Scientist: The histidine of the His-Pro-Asp motif, the signature of J domains, stands out at this site. The target is a J domain-containing protein from Bacteroidota: MDYFDTLQVPVQIFLDEKLLRQQYLRLSREVHPDFHTLKDEDSREQSLVSATAITNAYTCLKDFDSRLQYILKESGVLAVDEKSTLPPDFLMEMMDFNDAILGADTDDARAVLKEDLRKMEDALLGEVSPYLQSFDSGKREMDVLQPIKDFYMKKRYLWRLQQQLNSRA

The starting binder is a 66-residue minibinder: PPPSYPELLLAALRLLQRARANGADEEEEDEAADLLVEYYIKYFESDGARSPMSSEDFDAFFDALQ

This is the structural model for those sequences.
């Protein structure tokens, strides 16, 4: 996975964000002095290309959701597997929640639903954590990747419900 | 007029230095450092690649973040 190699950090879902920031700053500094001294046009252009690659990697890996999506895409399970639909029991729960969102007529009712969505996201993270830890230990099998993909897809659905709830305010 | 990204970057640096001087805990320093990196990236993506910071200012910025 090129972004992790670019920043010289381990391939992990629970990436140490302090380490990531330290690597970004160190690598950016190593590229930057040549860029500002501007010896010639080719050296300046190469420094800019390197700084852009480092910044793109950091911007992706800094955010948990972007990092997770990137890992799933680079693992080949997100863009290729058309069987990544949400489980029917999860969808039925979400239909009940969607009905509650449509009926939430007060700011207090919407605030309760927003907190319920956050709690559901936290519960999903707790359930998938053993698989996330297995991935971080080096396991790349589908029996590890599929639960992680399912978690990502459920998290995305909850995000859409939160956006719907915010737009009703 | 809204402040430029170099102005925001220097203001965020002063906030970090003030937090350190006041005995801020590690979480508070991390939040300030994250903000500084956010403004540096916005500076880099807007004008930094075409209107670079001086070598002295750049070194001072990265030294403050260590």
């Amino acid at each position: 996975m090129d972004y992790f190699d670019t920043l010289q950090v381990p391939v992990q879902i629970f990436l140490d964000e302090k380490l990531l920031r330290q690597q970004y700053l160190r690598l950016s500094r190593e590229v930057h002095p040549d860029f500002h001294t501007l010896k010639d046009e080719d050296s300046r252009e190469q420094s800019l290309v390197s700084a852009t690659a480092i910044t793109n990697a950091y911007t992706c890996l800094k955010d948990f959701d972007s990092r997770l999506q990137y890992i799933l895409k680079e693992s080949g399970v997100l863009a290729v597997d058309e069987k990544s639909t949400l489980p029917p029991d999860f969808l039925m729960e979400m239909m009940d929640f969607n009905d509650a969102i449509l009926g939430a007529d007060t700011d207090d009712a919407r605030a309760v639903l927003k907190e319920d969505l956050r709690k559901m996201e936290d519960a999903l993270l707790g359930e998938v954590s053993p698989y996330l830890q297995s991935f971080d230990s080096g396991k790349r099998e589908m029996d590890v990747l599929q639960p992680i993909k399912d978690f990502y897809m459920k998290k995305r659905y909850l995000w859409r419900l939160q956006q719907q709830l915010n737009s009703r305010a | 007029p809204p402040p430029s990204y170099p102005e925001l970057l220097l203001a965020a640096l002063r906030l970090l230095q003030r937090a350190r001087a006041n005995g801020a805990d590690e979480e508070e320093e991390d939040e300030a450092a994250d903000l500084l990196v956010e403004y540096y990236i916005k500076y880099f993506e807007s004008d930094g690649a075409r209107s670079p910071m001086s070598s002295e200012d750049f070194d001072a910025f990265f030294d403050a973040l260590q």

How do they meet?

Colleague: The binder's second and third helices lie against a helical face of the target. All structures and binding outcomes here are computed predictions, with no affinity measurements behind them. Each variant edits the current lead, initially the starting binder, and is compared with it.

Scientist: In D34E+I41A, binder Asp34 had a salt bridge to target Arg21, and Ile41 rested on target Tyr24, Thr55 and Tyr58. What happens to affinity?

Colleague: Predicted affinity falls, and no reliable binding arrangement emerges. Alanine may leave a cavity, or the longer glutamate may misplace its charge.

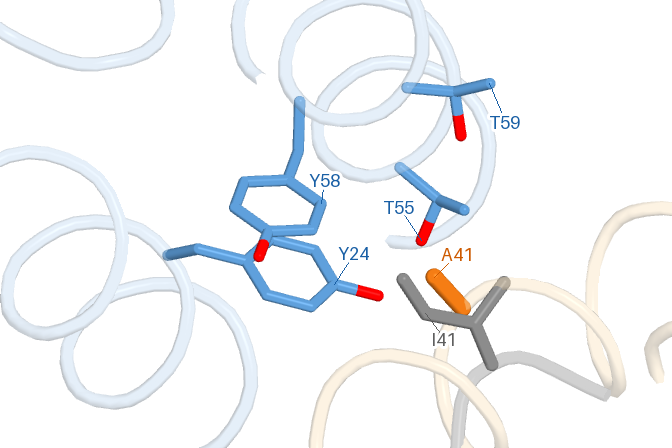
I41A near target Tyr24, Thr55 and Tyr58, with the old side chain gray, the new one orange and target residues blue. In every panel, a dashed line is a polar contact in that particular model; a bond that most other predictions lack is treated as absent in the text.

Scientist: For G48L+F62L, binder Gly48 had no lasting contact, while Phe62 covered target Leu25, Ser28 and Arg29. Weaker or stronger?

Colleague: Weaker, as modelled, with the binder's placement uncertain. Leucine may cover that patch less well than a ring, though replacing glycine could also matter.

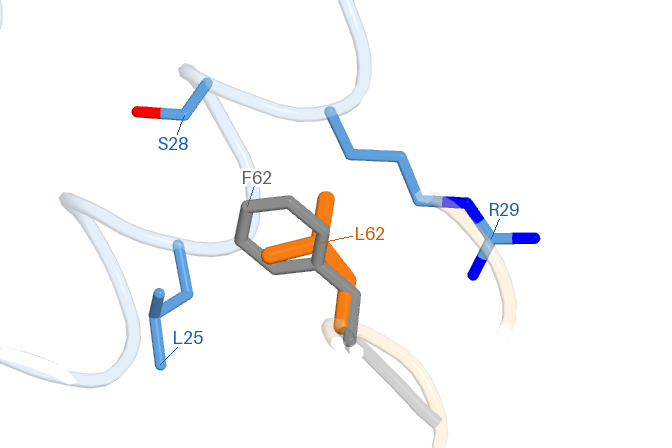
F62L beside target Leu25, Ser28 and Arg29.

Scientist: F44V+F58L replaces binder Phe44, against target Leu48, Ala51, Thr52 and Thr55, and Phe58, against target Arg29 and His32. Does it gain or lose affinity?

Colleague: It gains predicted affinity and becomes the current lead. Val44 only grazes target Ala51 and Thr55, while Leu58 meets target His32 and Asp34. Binder Tyr40 now reaches target His32, and Phe61 reaches target Leu25. Smaller side chains perhaps let the helices settle better.

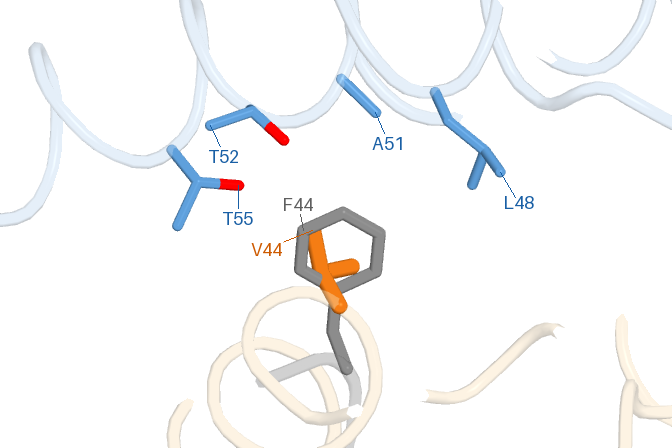
F44V beside target Leu48, Ala51, Thr52 and Thr55.

Scientist: In V44Y+Q66D, binder Val44 had those light contacts, and Gln66 brushed target Arg29. What is the expected effect?

Colleague: It is expected to diminish binding. Asp66 forms a salt bridge with target Arg29, but Tyr44 finds no stable partner. The ring may be too bulky there.

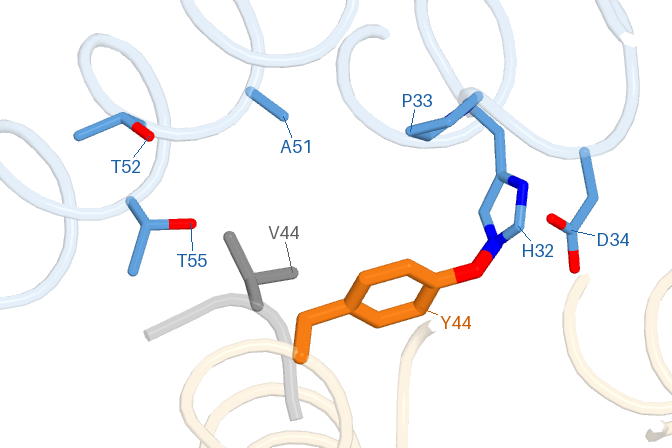
V44Y near target His32, Ala51 and Thr55.

Scientist: I41V+L65E alters binder Ile41, on target Tyr24, Thr55 and Tyr58, and Leu65, on target Leu25. Which binds more tightly, variant or current lead?

Colleague: The current lead, by prediction. Both positions keep their partners, and binder Val44 gains contact with target Thr55. Still, valine fills less space, and a charge probably sits poorly against leucine.

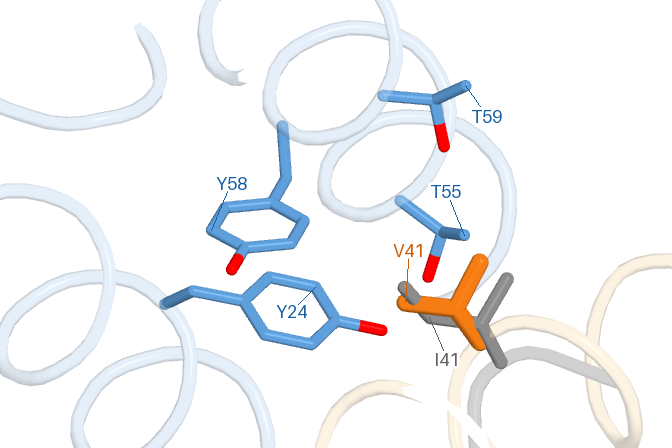
I41V beside target Tyr24, Thr55 and Tyr58.

Scientist: With P52A+L58S, binder Pro52 had no steady contact by this stage, and Leu58 leaned on target His32 and Asp34. How does affinity respond?

Colleague: Predicted affinity falls sharply. Neither new residue holds a contact, and binder Phe61 and Phe62 both leave target Leu25. Small, polar serine may fail to anchor the third helix.

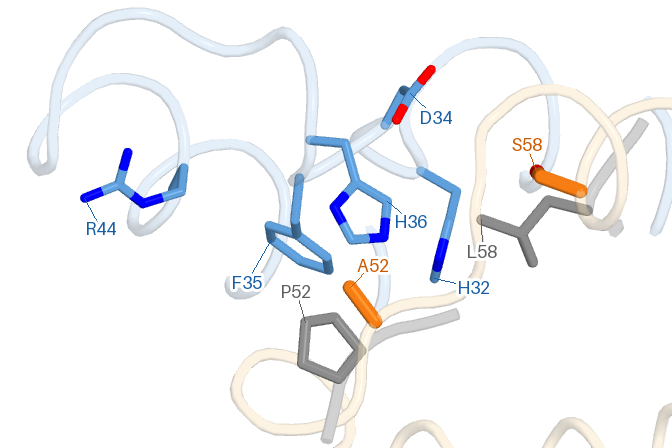
L58S and P52A near target His32, Asp34, Phe35 and His36.

Scientist: In E38N+E45L, binder Glu38 had no regular partner, and Glu45 skimmed target Thr55 and Thr59. Weaker or stronger?

Colleague: Stronger in the prediction, so this becomes the current lead. Asn38 hydrogen-bonds to target Lys62, and Leu45 rests on target Thr55, whose methyl group plausibly suits a nonpolar neighbour. Either edit could be responsible.

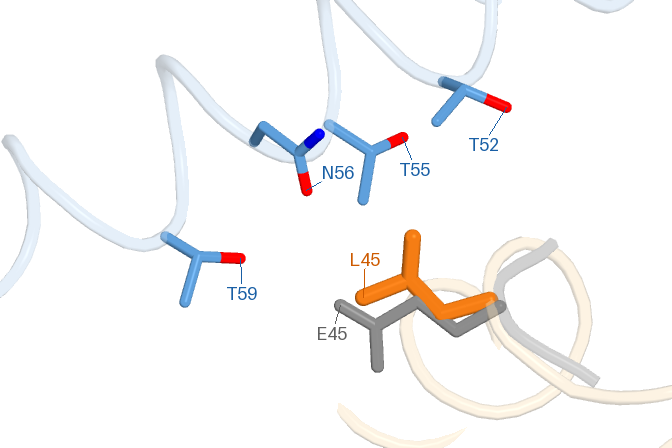
E45L beside target Thr55 and Thr59.

Scientist: A33K+D34G changes binder Ala33, which grazed target Arg21, and Asp34, salt-bridged to it. Is affinity gained or lost?

Colleague: Much predicted affinity is lost. Both contacts vanish, and binder Phe61 and Phe62 come off target Leu25. Swapping a negative charge for a positive one near arginine is probably unfavorable, and glycine may loosen the helix.

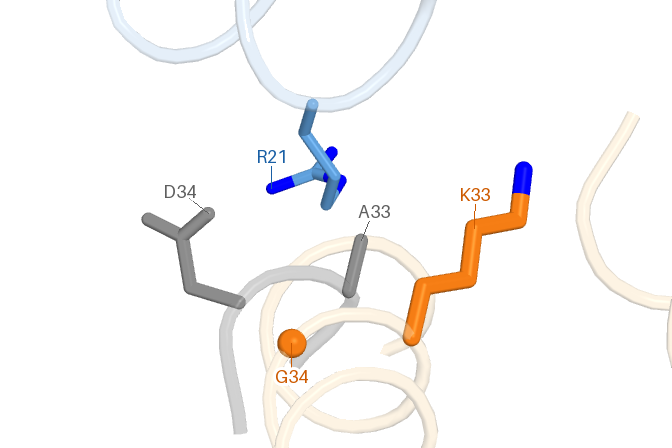
D34G and A33K near target Arg21.

Scientist: For Y43F+Q66F, binder Tyr43 lightly touched target His32 and Asp34, and Gln66 brushed target Arg29. What effect should I expect?

Colleague: Expect diminished binding. Phe43 only grazes target His32, while Phe66 lies against target Leu25 and Arg26. The contacts don't explain the decline.

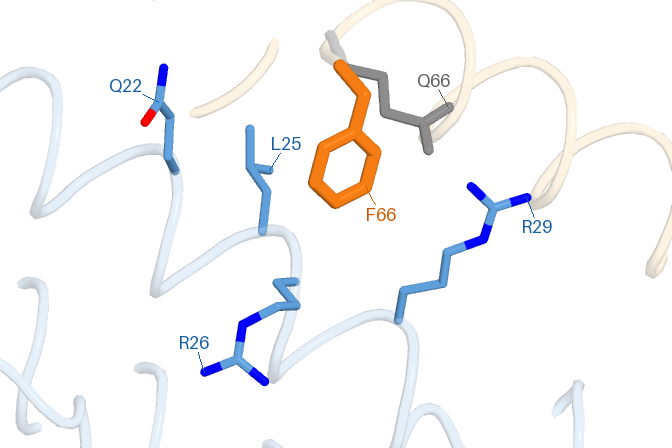
Q66F near target Leu25, Arg26 and Arg29.

Scientist: In V44F+D59A, binder Val44 sat on target Ala51, while Asp59 paired with target Arg29 and touched Phe35. Does the variant or the current lead bind more tightly?

Colleague: The predictions favor the current lead. Phe44 recovers its original contacts, but Ala59 keeps only target Phe35, and binder Tyr40 loses target Ser28. The broader packing seemingly cannot offset the missing salt bridge, and the ring may itself be a burden.

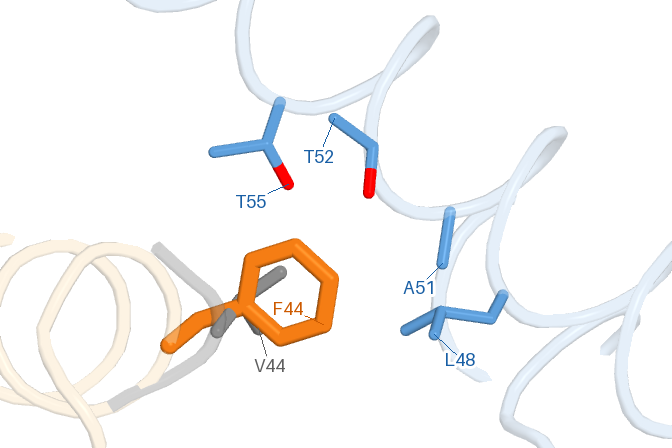
V44F beside target Leu48, Ala51, Thr52 and Thr55.

Scientist: I41F+D59Y replaces binder Ile41, on target Tyr24, Thr55 and Tyr58, and Asp59, on target Arg29 and Phe35. What happens to affinity?

Colleague: Computed affinity falls steeply, with no dependable model of the complex. Crowding at binder position 41 and the lost charge at 59 are both plausible causes.

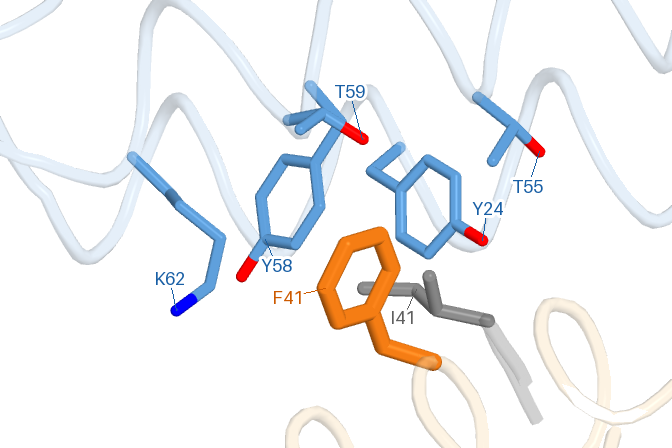
I41F near target Tyr24, Thr55 and Tyr58.

Scientist: With Y43F+L65K, binder Tyr43 skimmed target His32 and Asp34, and Leu65 lay on target Leu25. Weaker or stronger?

Colleague: Far weaker, as predicted, and the binder finds no convincing position. Lysine probably suits that nonpolar patch poorly, though Y43F could contribute.

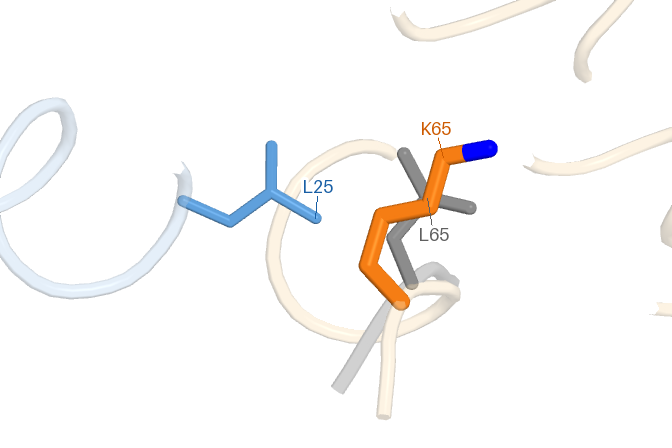
L65K near target Leu25.

Scientist: In I41F+L58F, binder Ile41 had those same partners, and Leu58 met target His32 and Asp34. Does it gain or lose?

Colleague: It loses a great deal of predicted affinity, and how it would sit is unclear. The added bulk may hold both helices away from the target.

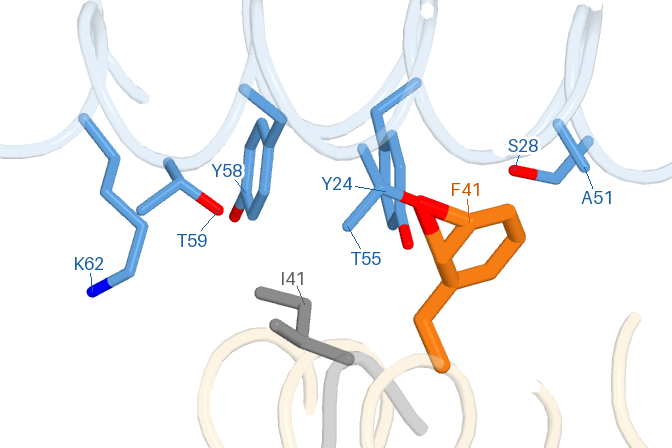
I41F near target Tyr24, Ser28, Thr55 and Tyr58.

Scientist: For A33D+Y40H, binder Ala33 grazed target Arg21, while Tyr40 lay against target Tyr24, Ser28 and His32, hydrogen-bonding to the histidine. What is the expected effect?

Colleague: It is expected to diminish binding greatly. Asp33 pairs with target Arg21, but binder Asp30 loses that bridge. His40 hydrogen-bonds to target Tyr24 and His32, yet packs only against the latter. Binder Tyr43 and Pro52 gain target Asp34, while Phe61 loses target Leu25. The new polar bonds may be poor compensation for lost packing.

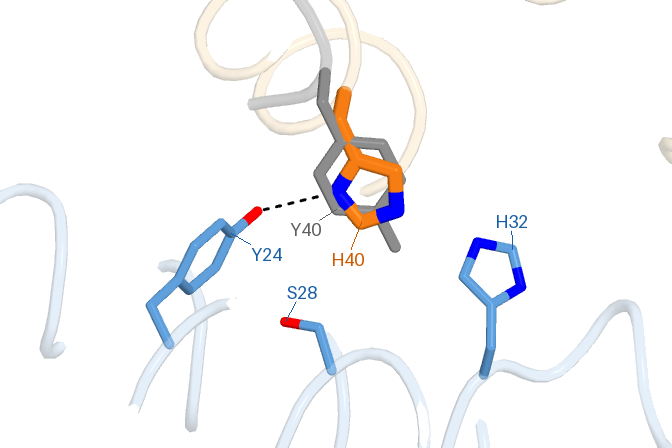
Y40H beside target Tyr24, Ser28 and His32.

Scientist: I41Y+L65F changes binder Ile41, on target Tyr24, Thr55 and Tyr58, and Leu65, on target Leu25. Which binds more tightly, this or the current lead?

Colleague: The current lead, by a wide predicted margin. Both rings keep the old partners, and Tyr41 extends to target Thr59 and Lys62, but binder Asn38 loses its bond to that lysine. The tyrosine may be crowding it out.

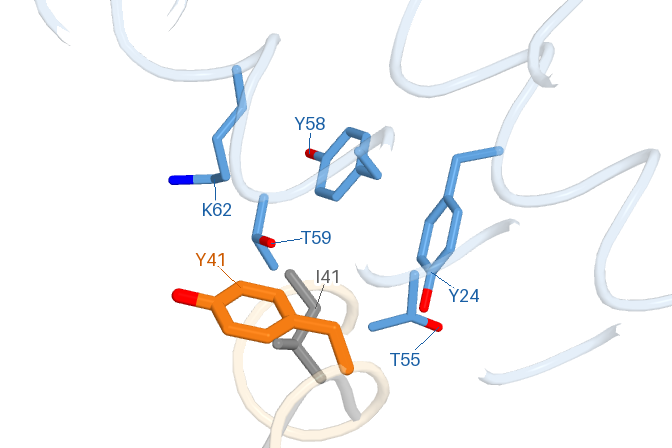
I41Y near target Tyr24, Thr55, Tyr58, Thr59 and Lys62.

Scientist: In D59E+L65K, binder Asp59 engaged target Arg29 and Phe35, and Leu65 touched target Leu25. What becomes of affinity?

Colleague: Modelled affinity falls heavily, with no trustworthy arrangement. Glutamate preserves the charge, so lysine is the likelier cause, though the extra length could also hurt.

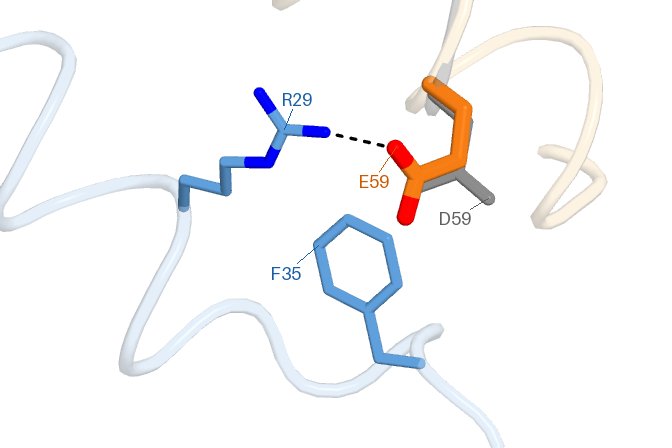
D59E near target Arg29 and Phe35.

Scientist: With L45Y+F62Y, binder Leu45 rested on target Thr55, and Phe62 on target Leu25, Ser28, Arg29 and Phe35. Weaker or stronger?

Colleague: Weaker, the prediction says. Tyr45 adds hydrogen bonds to target Asn56 and Thr59, and binder Ile41 also reaches that threonine. Tyr62 bonds to target His32 but leaves Leu25 and Phe35, while binder Leu58 loses the histidine. Again, packing may be worth more than the new bonds.

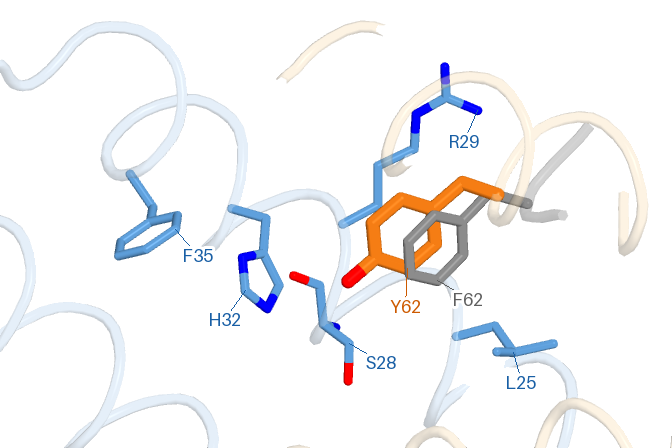
F62Y near target Leu25, Ser28, Arg29, His32 and Phe35.

Scientist: In Y43W+Q66D, binder Tyr43 brushed target His32 and Asp34, and Gln66 brushed target Arg29. Is affinity gained or lost?

Colleague: It gains predicted affinity and becomes the current lead. Neither new residue keeps a steady target contact, so the contacts leave this unexplained. Q66D also appeared in a variant predicted to be weaker, so its own contribution is uncertain.

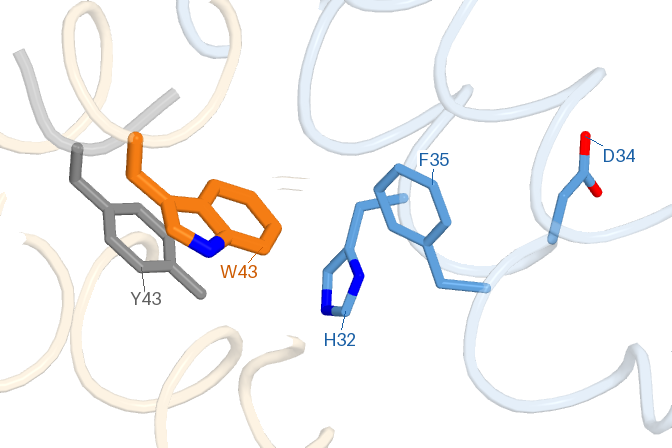
Y43W near target His32, Asp34 and Phe35.

Scientist: For S4T+L36A, neither binder Ser4 nor Leu36 had a lasting target contact. What effect is expected?

Colleague: Essentially none is expected, and the current lead stays. The new residues also make no steady contact, which probably explains it.

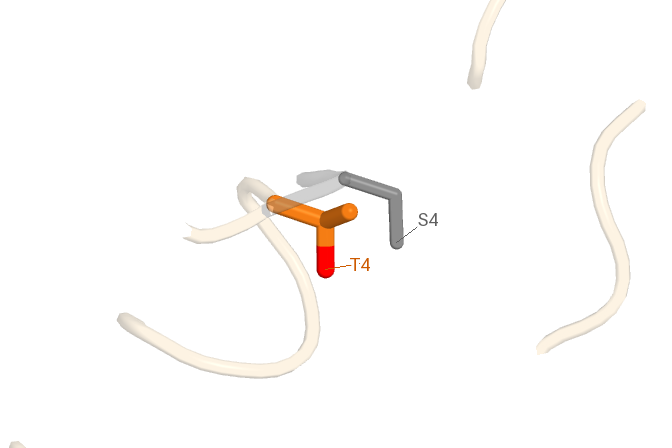
S4T, with no target residue close enough to be drawn.

Scientist: Which design comes out best overall?

Colleague: The one carrying E38N+Y43W+F44V+E45L+F58L+Q66D, with a confidently modelled interface and far better predicted binding than the start: PPPSYPELLLAALRLLQRARANGADEEEEDEAADLLVNYYIKWVLSDGARSPMSSEDLDAFFDALD

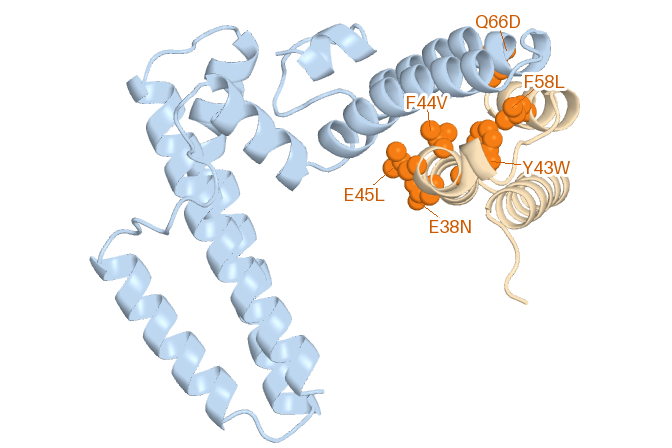
The whole final complex, with the target pale blue, the binder pale orange and side chains that differ from the start as orange spheres.

Scientist: What does this target want from a binder?

Colleague: Edits came in pairs, so individual preferences are inferences, but the predictions favor a closely fitted nonpolar centre flanked by acids. On the binder's second helix, Val37, Tyr40 and Ile41 gather around target Tyr24, while Val44 and Leu45 meet target Ala51 and Thr55. On the third, Leu58 lies against target His32 and Phe35, and Phe61, Phe62 and Leu65 cover target Leu25.

Around them, binder Glu26 pairs with target Lys18, binder Asp30 and Asp34 with target Arg21, and binder Asp59 and Asp63 with target Arg29. Binder Asn38 hydrogen-bonds to target Lys62, and the backbone of binder Ala49 to target Arg44.

In the binder, the predictions argue against resizing Ile41, putting rings at 44 or 58, placing serine at 58 or a charge at 65, removing the acids at 34 and 59, and trading the packing of Tyr40 or Phe62 for extra hydrogen bonds.